Changes to an antibody Fv against an Enterobacter HEAT repeat protein

Target, a HEAT repeat domain-containing protein from Enterobacter: MEILMEHDVVTRLIELTRKSDNRIAVSAIYALGEGAPTTREVIARLLELTNKADPELAAASASALGRIFRRR

Starting Fv, numbered sequentially along each chain: VH: QVQLQESGPGLVAPSQSLSITCTVSGFSLTYYDVNWVRQPPGKGLEWLGMIWASGSTYYNSALKSRLSISKDNSKSQVFLKMNSLHTDDTARYYCAREIKMSLDYWGQGTTLTVSS VL: DIVLTQSPASLSASVGETVTITCRASGNIGITLAWYQQKQGKSPQLLVYSTSFLDDGVPSRFSGSGSGTQYSLKINSLQPEDFGSYYCQHATYNTSTFGGGTKLEIK

Folding the sequences together gives this model.
Amino acid sequence: MEILMEHDVVTRLIELTRKSDNRIAVSAIYALGEGAPTTREVIARLLELTNKADPELAAASASALGRIFRRR
Amino acid sequence: QVQLQESGPGLVAPSQSLSITCTVSGFSLTYYDVNWVRQPPGKGLEWLGMIWASGSTYYNSALKSRLSISKDNSKSQVFLKMNSLHTDDTARYYCAREIKMSLDYWGQGTTLTVSS
Amino acid sequence: DIVLTQSPASLSASVGETVTITCRASGNIGITLAWYQQKQGKSPQLLVYSTSFLDDGVPSRFSGSGSGTQYSLKINSLQPEDFGSYYCQHATYNTSTFGGGTKLEIK
């Protein structure tokens, strides 16, 4: 059994991915990839972020998607 | 151990409403999405809709106007409501837990018969 | 909306044979294709998630593969307990759809 991230923490991390400061947004994206459950909401947000024009956010999100599926 | 169990009225008249309760144990509704699926006798599976762990709901577009899904996290219950029933809604109704966008645990299902 | 077309609709095979069931999508789908087995009178059971990963406890004679619009479930060395119906399923973040099913009968 894996330790799952609490819902409130997942919700907060998703909110942080919307911050204009990329240090905050990228950190939240990587945190989702490290610990978030593979749920529709998490996948939806990460997929949306891969479509961002900002290459730093898009690259971080692609990495997080790969990581979330590999560890599950 | 993960379990889901559906309970519903069994027999309902046309034009009435259906309410089915899915009671879950062995996992938290705050961590997992739950889906509703039905199967008419002798036919295939039809996805009805889902409720995300966060509470967001989504529905089969062909049925959306008649469906409502809600839940009570503290009671470990998910609810399906369907309005304006007709005989074509006769089916076995399942709830199922989702992980990795796949349905890893299913209830045994409950049969609804809509009889005119 | 994506439509999943399974083939064949029904199939008869002997114990020990290898069978392949296919699922064709009306447009490209990602990695969220799953396969379910449903034995007569029972609830469906997950066999394969994310195209090719076996659920816990699923025998290794089952394998899933595919990409784009073409996906397959292969059963090597068919056993008597494998008969039943098989369904593929695709999911996006807010929708799911099932294929029409394949009924596998033992000769």

The complexes described here are models, and every binding outcome is a prediction drawn from them rather than a measurement.

1. H:S54N/L:A91T vs. the starting design: the predicted advantage went to the starting design. (H: and L: mark the binder's heavy and light chains; unprefixed residues are the target's.) H:S54, in CDR-H2, had hydrogen bonded to E41, while L:A91, in CDR-L3, only grazed R40. Both replacements were larger and may have crowded the site, but the variant could not be placed reliably, and neither change can be blamed individually.

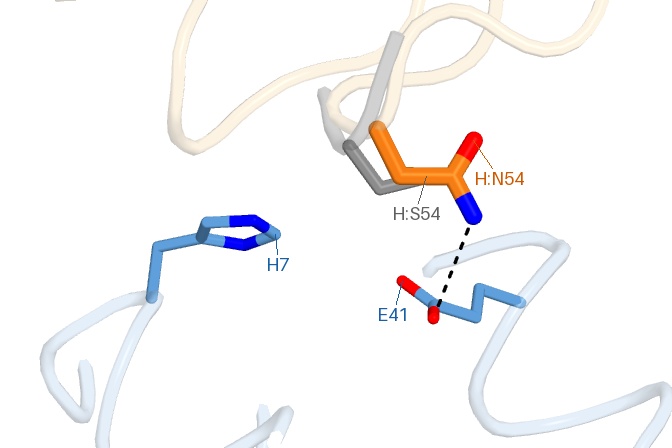
H:S54N near target H7 and E41, with the old side chain gray, the new one orange and target residues blue. The close-ups each come from a single predicted structure, whose polar contacts are dashed; the text counts only contacts that most of the models share.

2. With H:M101E/L:Y93W, predicted binding came out worse than for the starting design. H:M101 in CDR-H3 had rested against R40 and I43, and L:Y93 in CDR-L3 against A44. Glutamate might seem a natural partner for R40, but it would also put a charge beside the hydrophobic I43. That cost is only a guess, since tryptophan arrived with it and no dependable pose emerged.

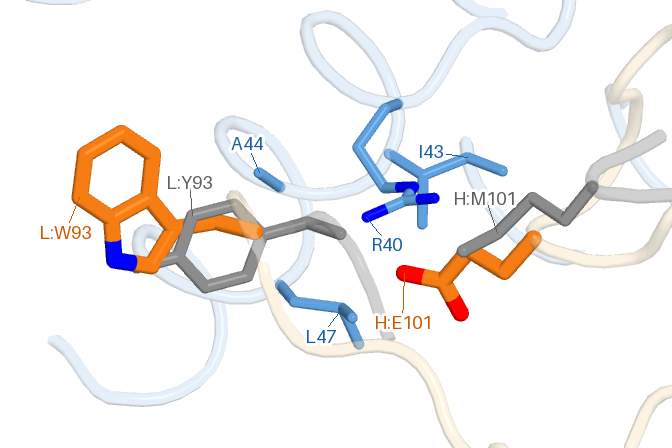
H:M101E/L:Y93W with target R40, I43, A44 and L47.

3. Following H:W52Y, the complex was predicted to be less stable. The CDR-H2 tryptophan had lain against R40 and E41 on a target helix. The tyrosine variant had no trustworthy pose, but its smaller ring plausibly covered those long side chains less well. The starting design remained the best design so far.

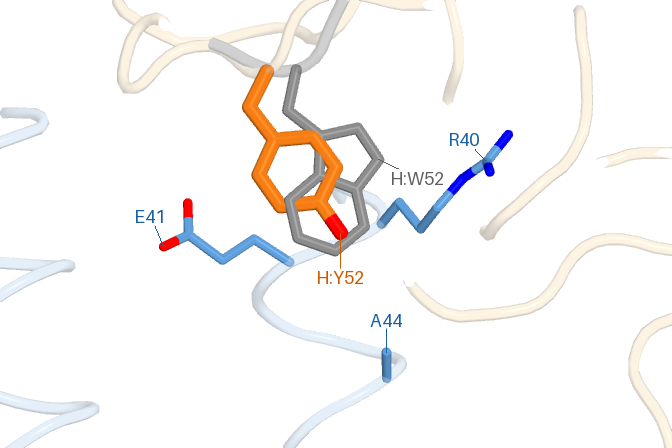
H:W52Y beside target R40, E41 and A44.

4. Taken alone, the L:S96T variant was predicted to bind more tightly, and the change was kept. Threonine preserved this CDR-L3 position's hydrogen bond to R40 while adding a methyl group, and the pose shifted. H:D33 now touched T39, and H:K100 gained contact with I43 and a hydrogen bond to the F69 backbone. Meanwhile H:K100 lost R72 and L:I31 lost F69. The benefit may have come from this resettling of the whole interface.

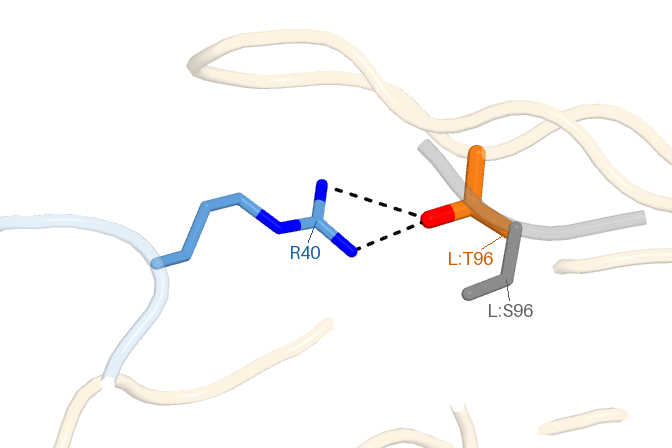
L:S96T next to target R40.

5. Here was the deal with H:Y31F/H:D33N, both in CDR-H1: modelled binding was worse than for the best design so far. Without its hydroxyl, H:F31 lost the hydrogen bond to E6, though it lay against L4, M5 and E6. H:N33 stayed against T39 but hydrogen bonded to E41 instead of the R40 backbone. Either lost bond could have mattered, and this step did not separate them.

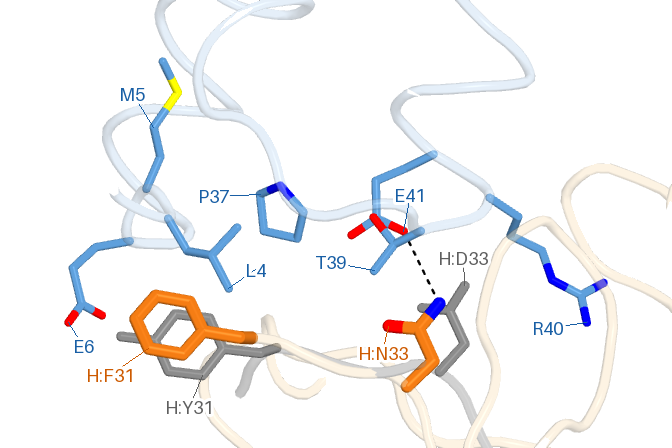
H:Y31F/H:D33N with target L4, M5, E6, T39, R40 and E41.

6. H:K100Y vs. the best design so far: the predicted advantage went to the variant, which was carried forward. The CDR-H3 lysine had lain along T38, I43 and F69, hydrogen bonding to the backbones of F69 and R71. Tyrosine kept the main-chain hydrogen bond with T38, settled against T38, I68, F69 and R72, and bonded to the I68 backbone. Nearby, H:M101 reached A44, L:Y49 met R72 and L:F53 met F69. A neutral ring probably suited this hydrophobic, arginine-edged patch better than a flexible cation did.

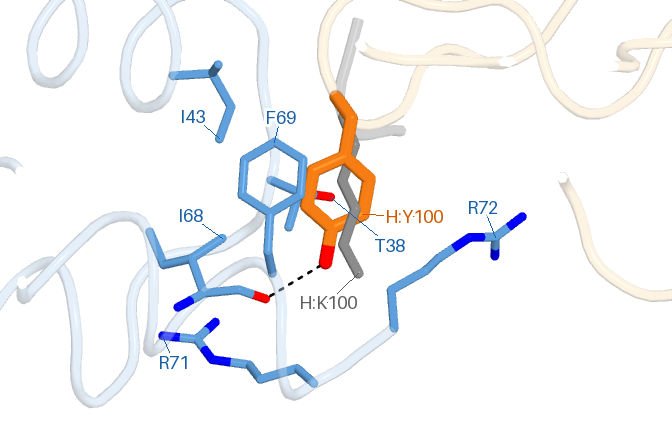
H:K100Y among target T38, I43, I68, F69, R71 and R72.

7. With H:D33G, predicted binding came out far worse than for the best design so far. The aspartate had touched T39 and hydrogen bonded to the R40 backbone. Glycine has no side chain to do either and may also have loosened CDR-H1. No reliable pose was found, but this lone change suggested that the aspartate was an important anchor.

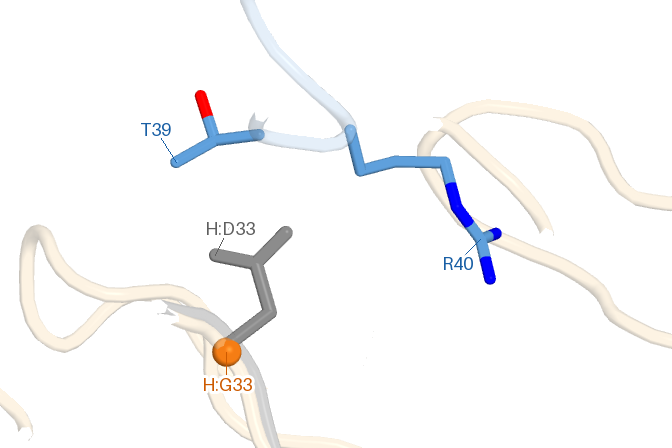
H:D33G, laid onto the earlier design's pose, near target T39 and R40.

8. Following H:Y100R/L:Y93F, the complex was predicted to be much less stable. H:R100 kept the main-chain bond with T38, but traded the I68 backbone bond for one to R71 and brought positive charge close to R72. The L:Y49 contact with R72 and the L:F53 contact with F69 disappeared. L:F93 only brushed R40 and A44, whereas tyrosine had sat against A44. Repulsion was a likely culprit, though this pair alone could not establish it.

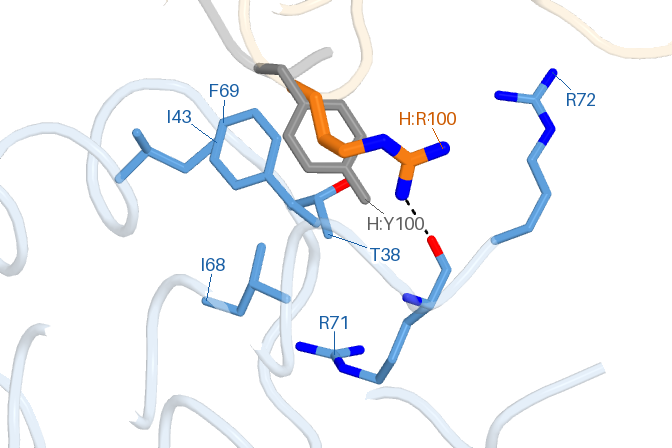
H:Y100R among target T38, I43, I68, F69, R71 and R72.

9. Taken alone, the H:S54R variant was expected to bind about as tightly as the best design so far, and was not kept. Serine by now rested against H7; arginine held that contact and added a salt bridge with E41. The cost of pulling charges out of water and ordering a long side chain may have offset the new pairing.

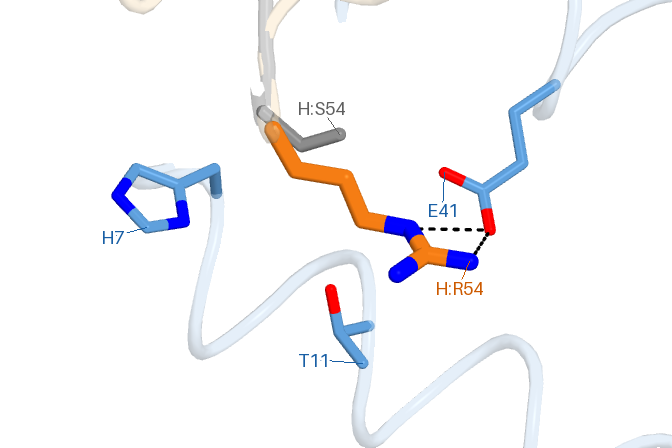
H:S54R near target H7, T11 and E41.

10. The story with L:D55E/L:N94Q was that modelled binding stayed about the same, so neither change was retained. Each lengthened a side chain without altering its chemistry. L:E55 in CDR-L2 preserved the salt bridge with R72, and L:Q94 in CDR-L3 skimmed R40 as asparagine had. New hydrogen bonds from H:Y31 to E6 and from L:Y93 to the R45 backbone brought no evident net gain.

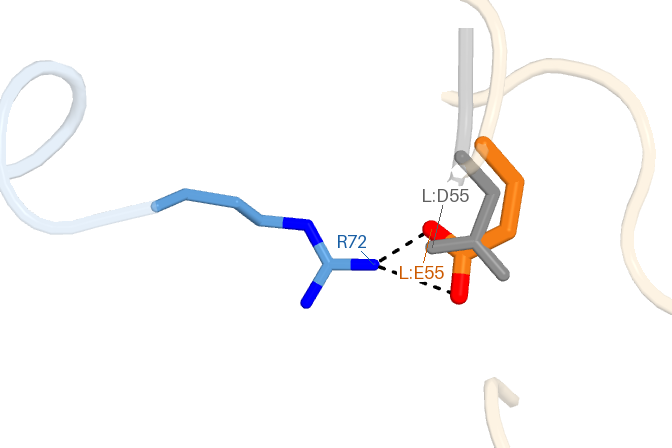
L:D55E beside target R72.

11. L:F53R vs. the best design so far: a predicted tie, and phenylalanine stayed. The CDR-L2 ring had leaned on F69. Arginine did so too and added a hydrogen bond to that residue's backbone. Its long, flat-tipped side chain can lie against an aromatic ring, which may explain the even trade.

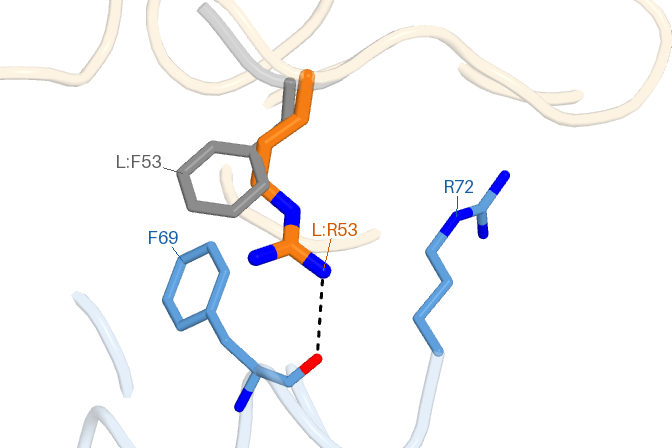
L:F53R near target F69 and R72.

12. With L:D55A/L:Y93E, predicted binding was roughly equivalent, and the best design so far stood. Alanine gave up the salt bridge and scarcely reached R72, while L:E93 sat against A44 as tyrosine had, and H:Y31 picked up M5. Either the salt bridge contributed little or the other differences compensated for it.

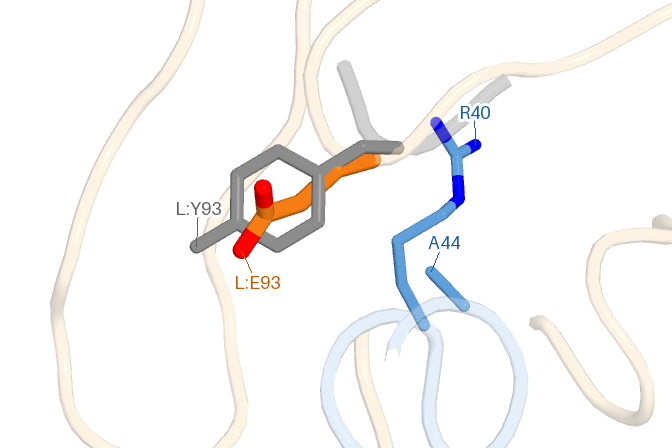
L:Y93E near target R40 and A44.

13. Following H:Y100R, this time by itself, the complex was predicted to be far less stable. Arginine kept the T38 main-chain bond and touched I43 and F69, but lost I68 and again sat close to the like-charged R72. That target residue also lost its contact with L:Y49 and its salt bridge with L:D55, and H:S54 left H7. This change was thus enough for a drop like that in step 8, probably through both repulsion and loss of the ring.

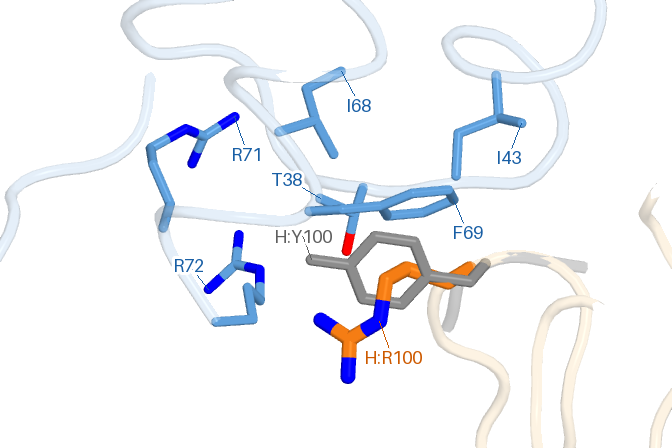
H:Y100R with target T38, I43, I68, F69, R71 and R72.

14. Taken together, L:Y93R/L:N94D gave a variant predicted to bind more tightly, and it became the best design so far. L:R93 stayed against A44 but came near the like-charged R18, and L:D94 remained at the fringe of R40. These contacts did not explain the gain, and neither CDR-L3 change was tried separately.

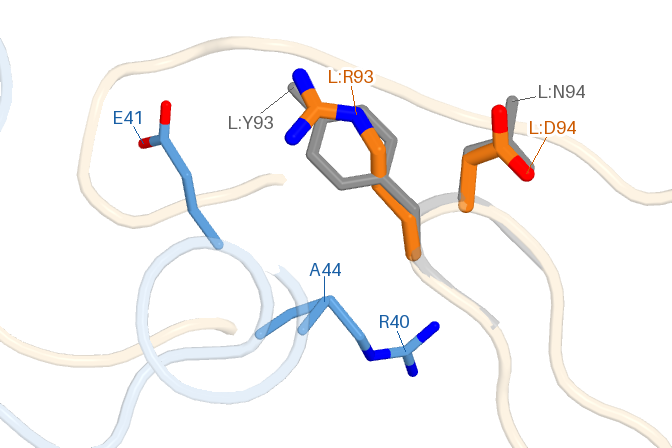
L:Y93R/L:N94D with target R40, E41 and A44.

15. Here was the deal with H:Y100N: modelled binding was far worse, so tyrosine stayed. Asparagine retained the T38 main-chain bond but packed only against F69, where tyrosine had also covered T38, I43, I68 and R72. The I68 backbone bond went too. L:Y49 lost F69, while H:I99 gained T38. Since asparagine is neutral, avoiding positive charge was apparently not enough, and the ring's size and reach seemed to matter.

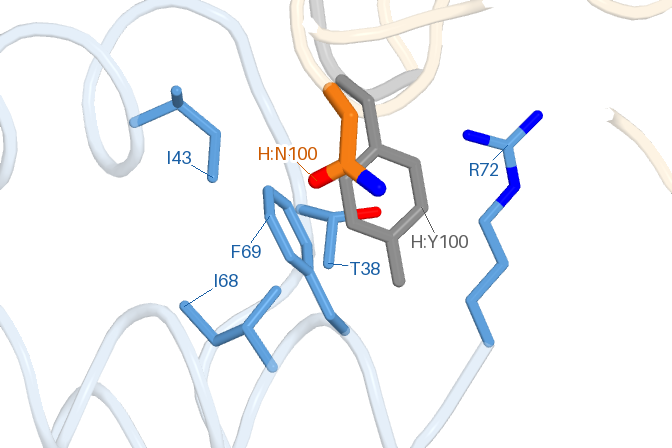
H:Y100N among target T38, I43, I68, F69 and R72.

The best design overall came from step 14 and carried H:K100Y/L:Y93R/L:N94D/L:S96T. It was predicted to bind far better than the start, with moderate confidence in the modelled interface.

Final sequence: VH: QVQLQESGPGLVAPSQSLSITCTVSGFSLTYYDVNWVRQPPGKGLEWLGMIWASGSTYYNSALKSRLSISKDNSKSQVFLKMNSLHTDDTARYYCAREIYMSLDYWGQGTTLTVSS VL: DIVLTQSPASLSASVGETVTITCRASGNIGITLAWYQQKQGKSPQLLVYSTSFLDDGVPSRFSGSGSGTQYSLKINSLQPEDFGSYYCQHATRDTTTFGGGTKLEIK

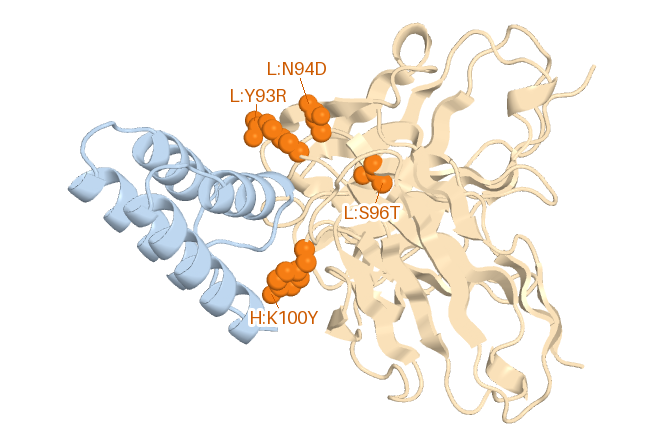
The whole final complex, with the target pale blue, the binder pale orange and the side chains that differ from the start as orange spheres.

For this target, the predictions favor a binder that surrounds R40. In the final model, H:E98 formed a salt bridge with it, and H:M50, H:W52 and H:M101 packed around it. H:D33, L:T96 and the backbones of L:T92 and L:T95 supplied hydrogen bonds. The comparisons support aspartate at H:33, tryptophan over tyrosine at H:52, and threonine over serine at L:96.

The predictions also favor a large, neutral aromatic at H:100 to cover T38, I43, I68, F69 and R72, with tyrosine's hydroxyl able to reach the I68 backbone. Positions H:54, L:53, L:55 and L:93 looked more tolerant, and the L:R93/L:D94 pair helped for unclear reasons. They argue against a positive or short side chain at H:100, against stripping the side chain from H:33, and against assuming that an extra salt bridge at H:54 will help.